Designing a minibinder against a bacterial acyl-CoA thioesterase

The target is the bacterial acyl-CoA thioesterase associated with the Tol-Pal system. Its site offers a strand that a binder can pair with, backbone to backbone, bordered by helices and loops that mix hydrophobic and charged side chains.

Target sequence: MRANPHLFPVRIYWEDTDGSGIVYHASYLRFAERARTEVLRAAGFEQWSMLEQTGIAFAVRHCVIDFRRSARLDDQLVVETAVTAIGGASLEMLQAIRRNGDDIVTLLLKLACITRDGRAARMPPRLREVFNAIKGQTASHAAE

The starting minibinder, 67 residues long: GKITEVAEPDKGGESLTFEMDFFQSADAYREAARNGTSAKVTVTDKDGKKSRALIDFATNRIYLLKQ

Here is the predicted structure of the unmutated complex.
């Protein structure tokens, strides 16, 4: 089990930006989604395998995203991901996208654990244990 | 309906906050999944005003939909 919060590095490339090198709004959603994917991978869960074996996936139901500052071509960003609440079929996460330690975009997410056809599904126990461990680490870190 | 692109914030620009609701039912989820590279969402601004928006992952833009 990792003791530190999950950090996902992102380098900004032209494909992420408009013609002036300013990152598009929806690019940040992609960075955040990749970071969440890597949280699961670090815990031993590949999303395709999880879907195939259990019929269950996560989908974003609700997101509050705050675009505080722009990122530009060649910026080095870090996405920090924290688990803030865990339900039987739901998960809340806080993600901070930072440049040099300063928040530039933050996301508060409510995710649903769902079947392929969008019905609510209970989170598998092994996965709940993983998110509980991440939440404990993140809560300890955030108190500092 | 007419589409208006949301301006990107910059160092000197105002911050922008979106509260986005993606789906509330299995039917809404299945409809969103059929769209592929885009998502239609309800956006609530800082004043509580609701609008429809399109997140277009092919172009990485968010469009506010008027109508």
């Amino acid at each position: 089990m990792r003791a530190n919060p999950h950090l996902f590095p992102v380098r900004i490339y032209w494909e992420d930006t408009d013609g002036s090198g300013i990152v598009y709004h929806a690019s940040y959603l992609r960075f955040a989604e990749r970071a969440r994917t890597e949280v699961l991978r670090a815990a031993g869960f590949e999303q395709w395998s999880m879907l195939e074996q259990t019929g269950i996936a996560f989908a974003v139901r609700h997101c509050v995203i705050d675009f505080r500052r722009s990122a530009r071509l060649d910026d080095q960003l870090v996405v920090e991901t924290a688990v803030t609440a865990i339900g039987g079929a739901s998960l809340e996460m806080l993600q901070a996208i930072r440049r040099n330690g300063d928040d530039i975009v933050t996301l508060l997410l409510k995710l649903a654990c769902i079947t392929r056809d969008g019905r609510a599904a209970r989170m598998p126990p092994r996965l709940r244990e993983v998110f509980n461990a991440i939440k404990g680490q993140t809560a300890s870190h955030a108190a500092e | 309906g007419k589409i208006t692109e949301v301006a990107e914030p910059d160092k000197g620009g105002e911050s922008l906050t979106f509260e986005m609701d993606f789906f509330q039912s299995a039917d809404a989820y299945r409809e969103a999944a059929r769209n592929g590279t885009s998502a239609k969402v309800t956006v609530t601004d800082k004043d509580g005003k609701k609008s429809r928006a399109l997140i277009d992952f092919a172009t990485n833009r968010i469009y506010l939909l008027k109508q």

All structures and outcomes here are computed rather than measured, with each variant ranked by how a structure prediction model rates its interface.

At the start, the binder's second strand runs along target residues His62 to Arg68, while the binder's Phe57, Asn60, Arg61 and Ile62 meet the target between Tyr24 and Arg30. Residues belong to the binder unless identified as the target's. Each mutant is made from the best design so far, called the incumbent.

What happens with Lys11→Glu in a loop and Phe18→Leu in the second strand? The mutant ranks better and becomes the incumbent. Position 11 has no steady target contact in either form, and Leu18 keeps the backbone hydrogen bond to target Ile65 and the packing against target Phe67. Elsewhere, the backbone of Ala7 gains a bond to target His25 as Glu8 loses one. The smaller leucine may let the binder settle differently, but neither mutation can be credited alone.

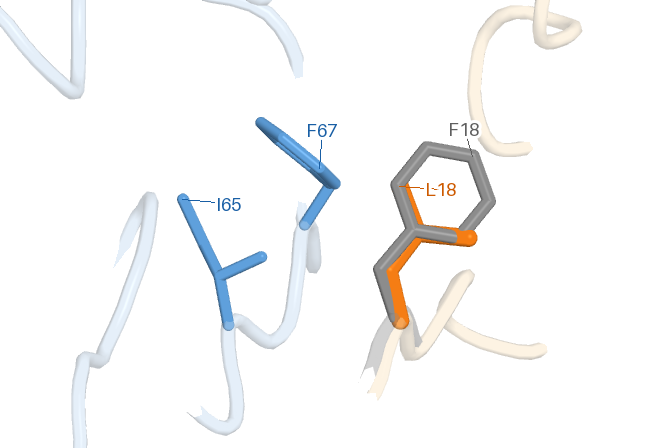
Phe18→Leu is shown beside target Ile65 and Phe67, with the old side chain gray, the new one orange and target residues blue. Here and below, any dashes link polar atoms that lie close in one sampled model; the text follows the consensus of the predictions, so the two can differ.

How do Glu8→Asn in a loop and Phe23→Asp in the helix fare? They rank about the same, so the incumbent stays. Asn8 gives up a hydrogen bond to target Ser70, and position 23 only grazes target Arg61 before and after. Neither side chain appears essential in this pose.

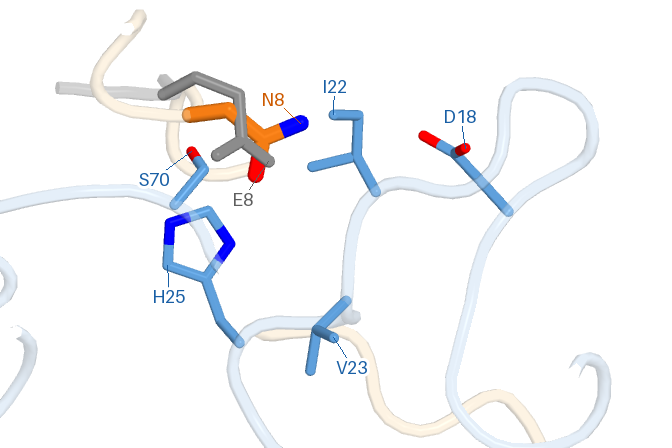
Glu8→Asn is shown near target Ile22, His25 and Ser70.

What about Pro9→Leu in a loop with Ile55→Trp in the fourth strand? This mutant ranks worse. Pro9 rested against target Phe67, Arg68 and Arg69, and Ile55 against target Leu29, but now the model cannot place the binder reliably. Losing proline's rigidity or crowding in a large ring could each be responsible.

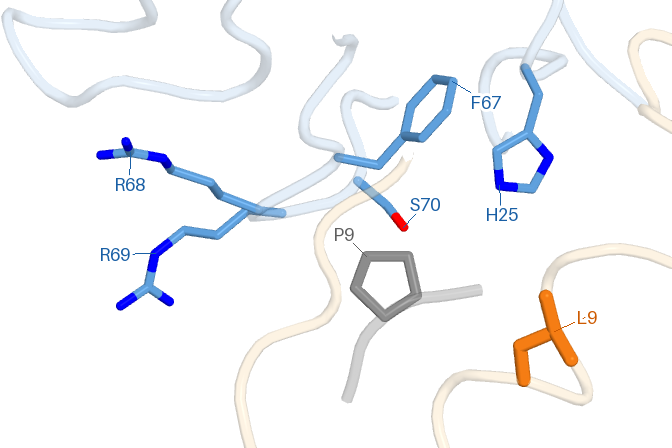
Pro9→Leu is laid onto the earlier pose, near target Phe67, Arg68 and Arg69.

Does Leu18→Met, alone in the second strand, change the ranking? Yes, it ranks worse. Where leucine bonded to target Ile65 and touched target Phe67, methionine pairs with target Cys63 and lies against target Leu29. Since both are hydrophobic, leucine's compact, branched shape may be what suits this position.

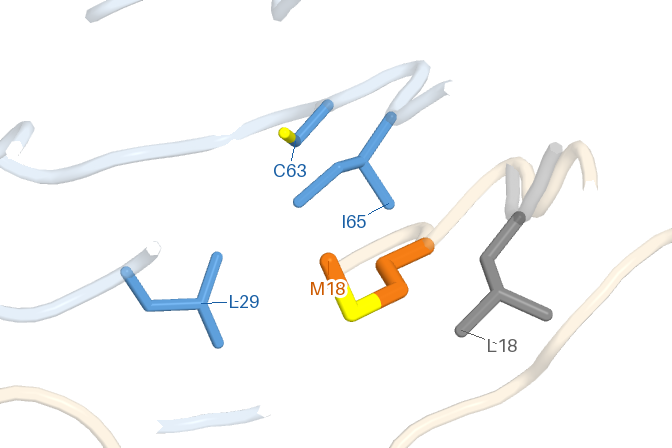
Leu18→Met is shown by target Leu29, Cys63 and Ile65, with the old binder laid onto the new pose.

What follows from Glu8→Asp in the loop and Ile62→His in the fifth strand? The pair ranks far worse. Glu8 bonded to target Ser70 and Ile62 covered target His25 and Ala26, whereas the mutant has no dependable pose. Because position 8 tolerated asparagine, the polar ring at 62 is the likelier cause, though it is not tested alone.

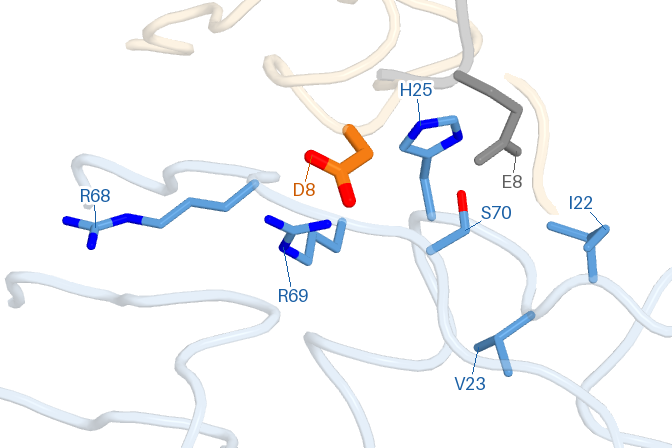
Glu8→Asp is laid onto the earlier pose, near target Ile22, His25 and Ser70.

Where do Ser15→Lys in the second strand and Phe22→Glu in the following loop leave the design? It ranks worse, and the pose shifts. Lys15 leans on target Val64 and Asp66 but lacks serine's hydrogen bond to the latter. Phe22 lay against target Val60, Arg61 and His62, while Glu22 holds no steady contact. Placing opposite charges near the target's own seems a poor substitute for those interactions.

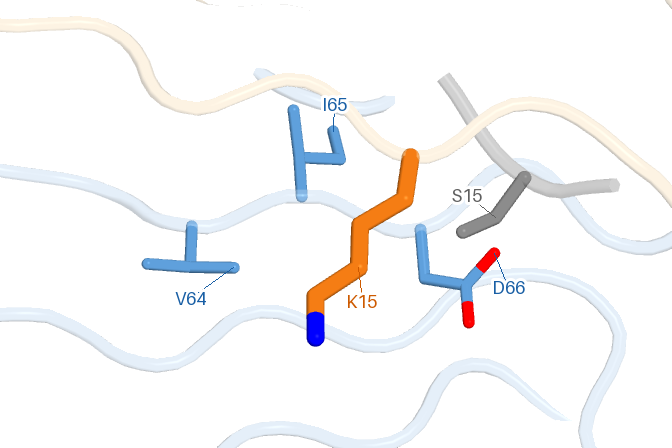
Ser15→Lys is shown by target Val64, Ile65 and Asp66, with the old binder laid onto the new pose.

How does Glu8→Gln in the loop combine with Arg30→Ile in the helix? The result ranks worse, and its placement is uncertain. The binder's Arg30 donated a hydrogen bond to the backbone of target Phe58, which an isoleucine side chain cannot do. That loss may matter more than the modest change at position 8.

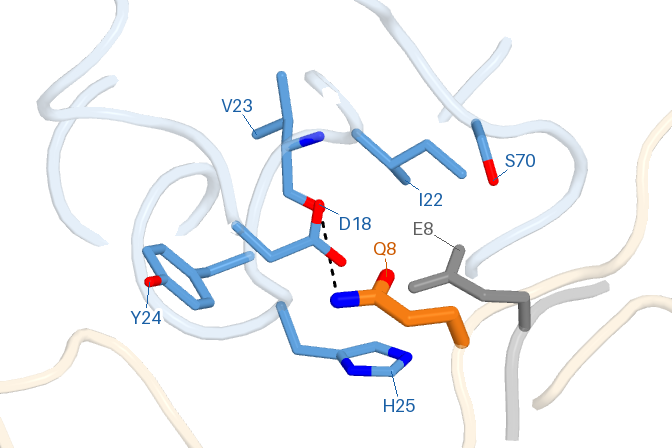
Glu8→Gln is shown near target Ile22, His25 and Ser70.

And Gly12→Trp in a loop with Arg30→Leu? This too ranks worse, with no trustworthy pose. Gly12 had no lasting target contact, though its flexibility may help the loop turn. Both mutants lacking the binder's Arg30 fall behind, suggesting that its bond matters, but each carries a second mutation.

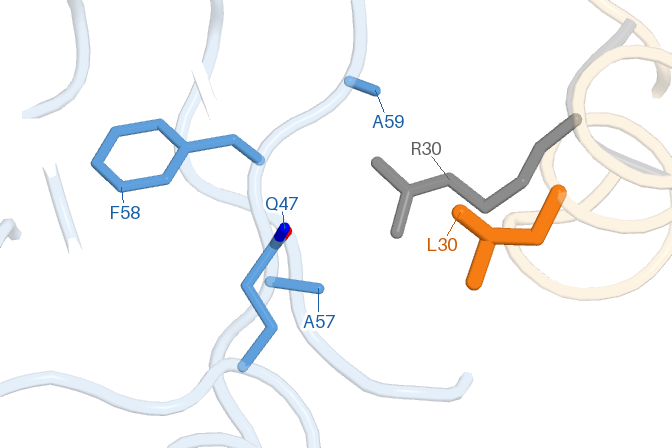
Arg30→Leu is laid onto the earlier pose, near target Ala57, Phe58 and Ala59.

What do two helix mutations, Asp27→Leu and Ala33→Leu, bring? The mutant ranks far better, and both are carried forward. The old side chains hardly reached the target. Now Leu27 nestles against target Ile114 and Gly118, and Leu33 against target Glu33. The strand pairing also slides, so that Glu14 bonds to target Phe67 and Leu16 to target Ile65. Larger hydrophobic side chains plausibly turn the helix into a second gripping surface, although their separate shares are unknown.

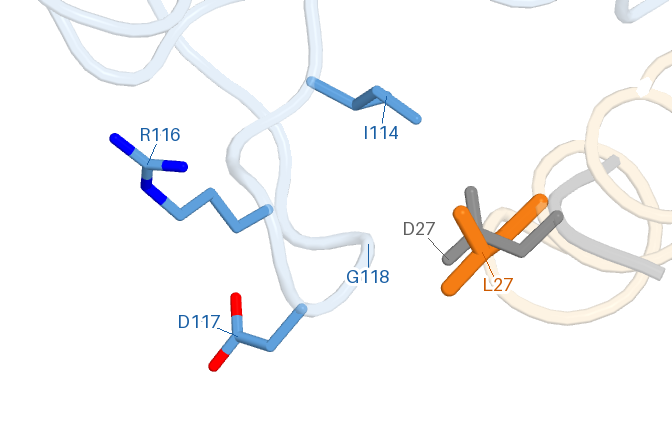
Asp27→Leu is shown near target Ile114, Asp117 and Gly118.

What does Ala7→Leu do by itself in the loop after the first strand? It ranks better and gives the next incumbent. The backbone bond to target His25 remains, and the longer side chain now also rests on that histidine. Covering the ring with a nonpolar group probably helps, alongside new packing of Leu16 on target Phe67 and Leu18 on target Leu29.

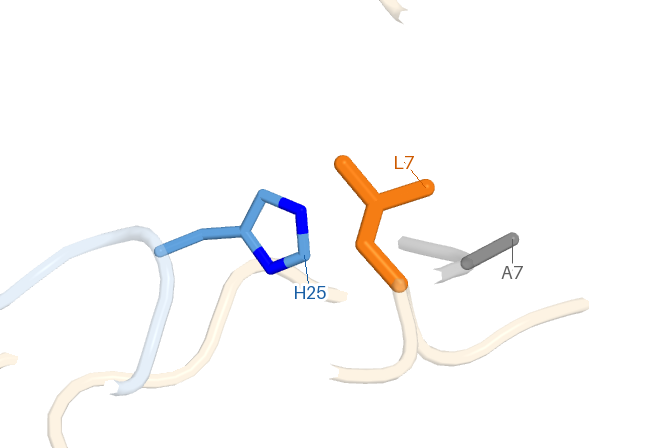
Ala7→Leu is shown by target His25, with the old binder laid onto the new pose.

How do Glu14→Asp in the second strand and Arg61→Glu in the fifth compare with that? They rank far worse. Asp14 loses the backbone pairing with target Phe67, which passes to Leu16, while Glu61 still contacts target Tyr24. Aspartate's weak preference for strands, the charge reversal at 61, or both may lie behind the drop.

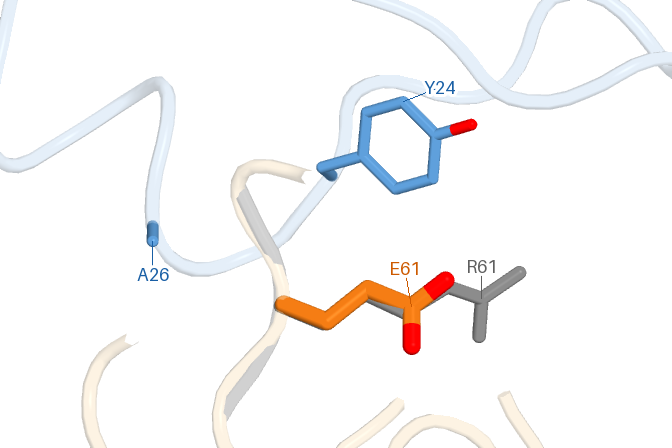
Arg61→Glu is shown beside target Tyr24 and Ala26.

What comes of Asp56→Gly in the fourth strand and Phe57→Val just beyond it? The mutant ranks far worse, and the model finds no convincing arrangement. Asp56 only brushed the target, but Phe57 spread across target Ala26, Leu29 and Arg30. Valine is probably too small for that patch, and glycine may also loosen the strand.

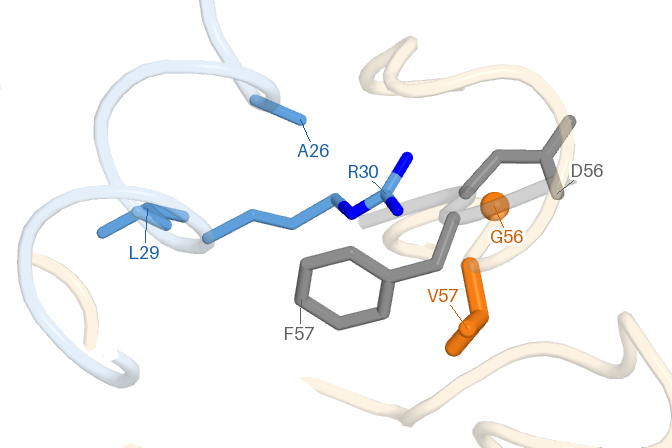
Phe57→Val and Asp56→Gly are shown by target Ala26, Leu29 and Arg30.

Does Arg61→Leu make a difference on its own? It does, ranking worse. Leucine touches target Tyr24 just as arginine did, so the local contacts do not explain the result. Farther away, Glu14 and Leu16 lose their backbone partners, with Leu16 moving to target Phe67. Arginine's length or charge may support the pose indirectly.

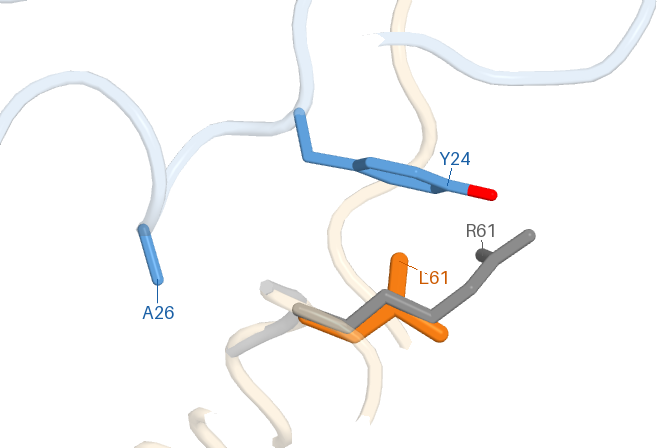
Arg61→Leu is shown beside target Tyr24 and Ala26.

What if Leu33→Tyr in the helix accompanies Arg61→Pro? The design ranks far worse. Tyr33 adds hydrogen bonds to target Arg30 and Glu33, and Pro61 stays against target Tyr24, but Leu7 no longer packs against target His25. Proline suits strands poorly and may outweigh the added bonds, though tyrosine's bulk could also contribute.

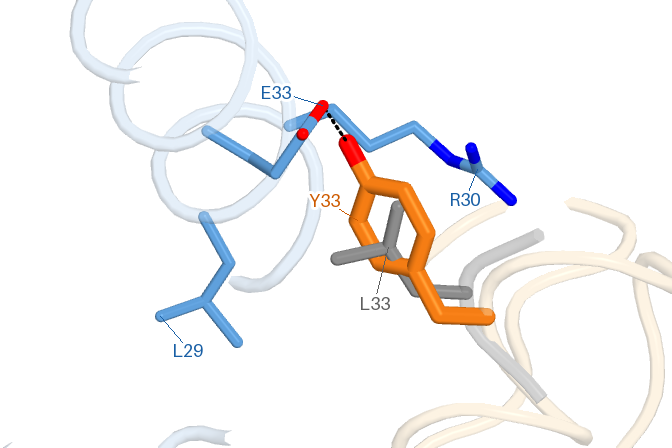
Leu33→Tyr is shown near target Leu29, Arg30 and Glu33.

How about Asp21→His in a loop and Tyr29→Phe in the helix? The ranking is essentially unchanged, and neither is kept. Position 21 bonds to target Arg61 through its backbone, which histidine preserves. Either ring at 29 sits on target Val60, so the tyrosine hydroxyl appears dispensable.

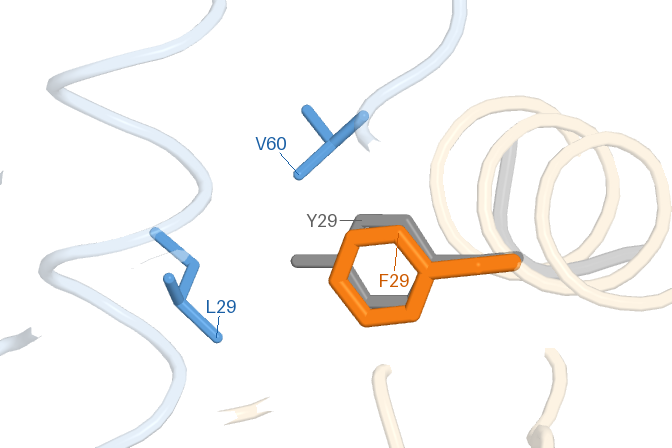
Tyr29→Phe is shown near target Leu29 and Val60.

What is the effect of Met20→Phe in the second strand with Phe23→Asp? The mutant ranks about level with the incumbent, which stays. Position 20 moves from target Val60 and Arg61 to target Cys63 and Ile65. Phe23, by now lying against target Arg61, Ala112, Ile114 and Ala120, gives way to an aspartate that forms a salt bridge with that arginine. The new interactions may roughly repay the lost ones.

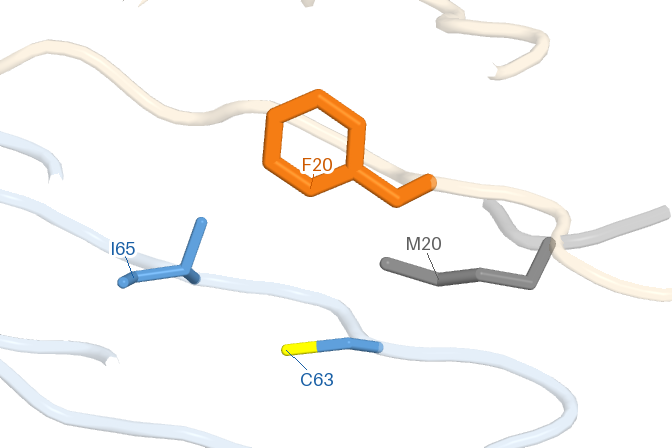
Met20→Phe is shown by target Cys63 and Ile65, with the old binder laid onto the new pose.

Where does Asp21→Arg in the loop land when paired with Ile55→Lys in the fourth strand? It ranks far worse, without a reliable pose. Asp21 bonded to target Arg61, so an arginine there may be repelled. Ile55 lightly touched target Ala26 and Leu29, nonpolar surroundings that would probably suit a charged lysine poorly.

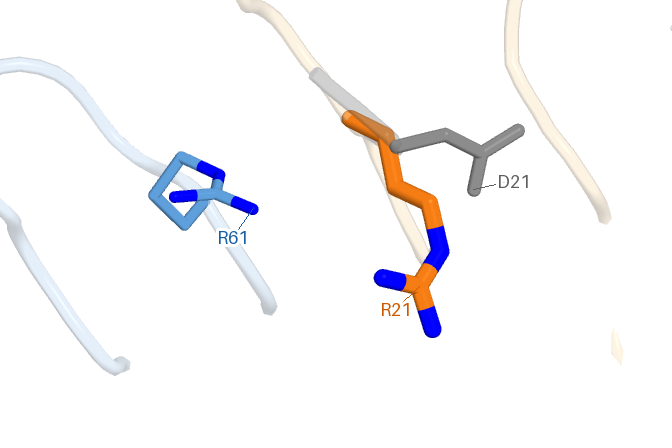
Asp21→Arg is laid onto the earlier pose, beside target Arg61.

What happens with Leu7→Asn in the loop and Phe23→Gly in the helix? Together they rank worse. Asn7 keeps the backbone bond to target His25 but loses the packing, and Gly23 leaves target Ala112, Ile114 and Ala120 behind. Unlike aspartate, glycine offers no salt bridge in return, and it may weaken the helix.

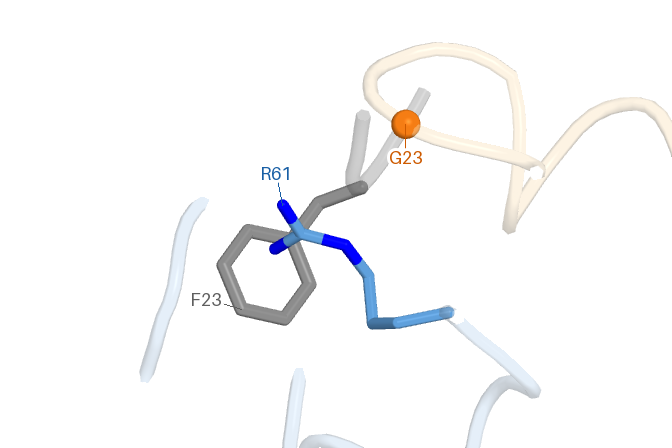
Phe23→Gly is shown by target Arg61, with the old binder laid onto the new pose.

How do Asp10→Asn in a loop and Leu33→Ile in the helix fare? This mutant ranks better and replaces the incumbent. Position 10 loses its backbone bond to target Ser70, but Glu11 picks up a bond to that serine and Glu14 one to target His25. Ile33 touches target Arg30 as well as target Glu33. Either the rearranged loop or the fit of the helix could explain the gain.

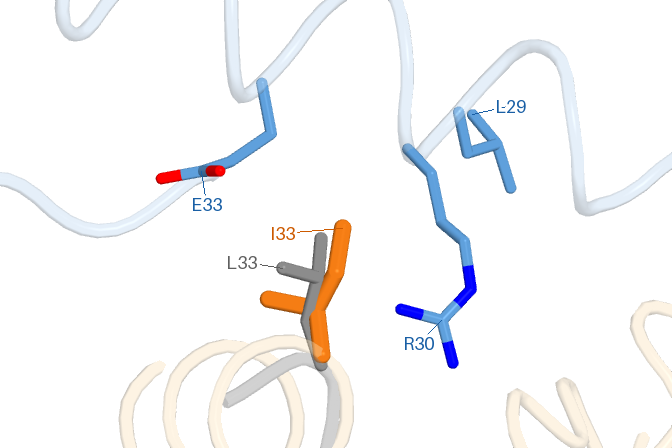
Leu33→Ile is shown near target Leu29, Arg30 and Glu33.

That mutant is the best of the series and ranks far better than the start. It carries Ala7→Leu, Asp10→Asn, Lys11→Glu, Phe18→Leu, Asp27→Leu and Ala33→Ile, and its interface is predicted with confidence.

Final sequence: GKITEVLEPNEGGESLTLEMDFFQSALAYREAIRNGTSAKVTVTDKDGKKSRALIDFATNRIYLLKQ

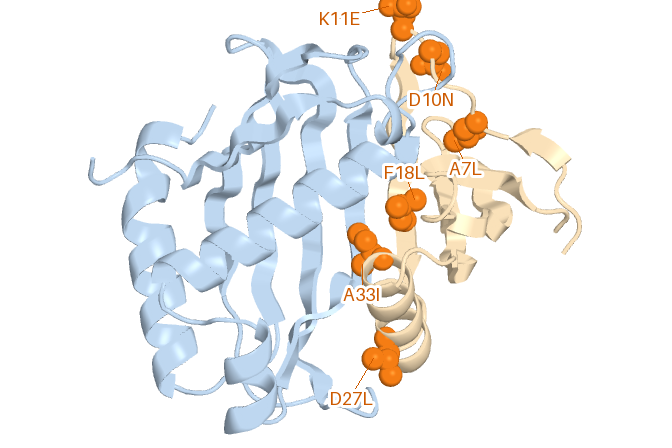
The whole final complex is shown with the target pale blue, the binder pale orange and the side chains that differ from the start as orange spheres.

The predictions favor a binder that pairs its second strand with target Arg61 to Phe67, with leucine at 18, and adds hydrophobic packing around that strand. On the helix, this means Leu27 against target Ile114, an aromatic ring at 29 against target Val60, and a branched aliphatic residue at 33. Phe23 covers target Ala112, Ile114 and Ala120, though aspartate is tolerated there alongside Phe20. The binder's Arg30 seems worth keeping for its bond to the backbone of target Phe58.

Across the site, the predictions favor Leu7 and Ile62 against target His25, the large ring of Phe57 over target Ala26, Leu29 and Arg30, and arginine at 61 beside target Tyr24. They disfavor methionine at 18 and leucine at 61. On the weaker evidence of paired mutations, they also argue against shrinking 57, making 62 polar, putting bulk or charge at 55, placing arginine at 21 or glutamate at 22, and introducing proline or glycine into the strands or glycine into the helix.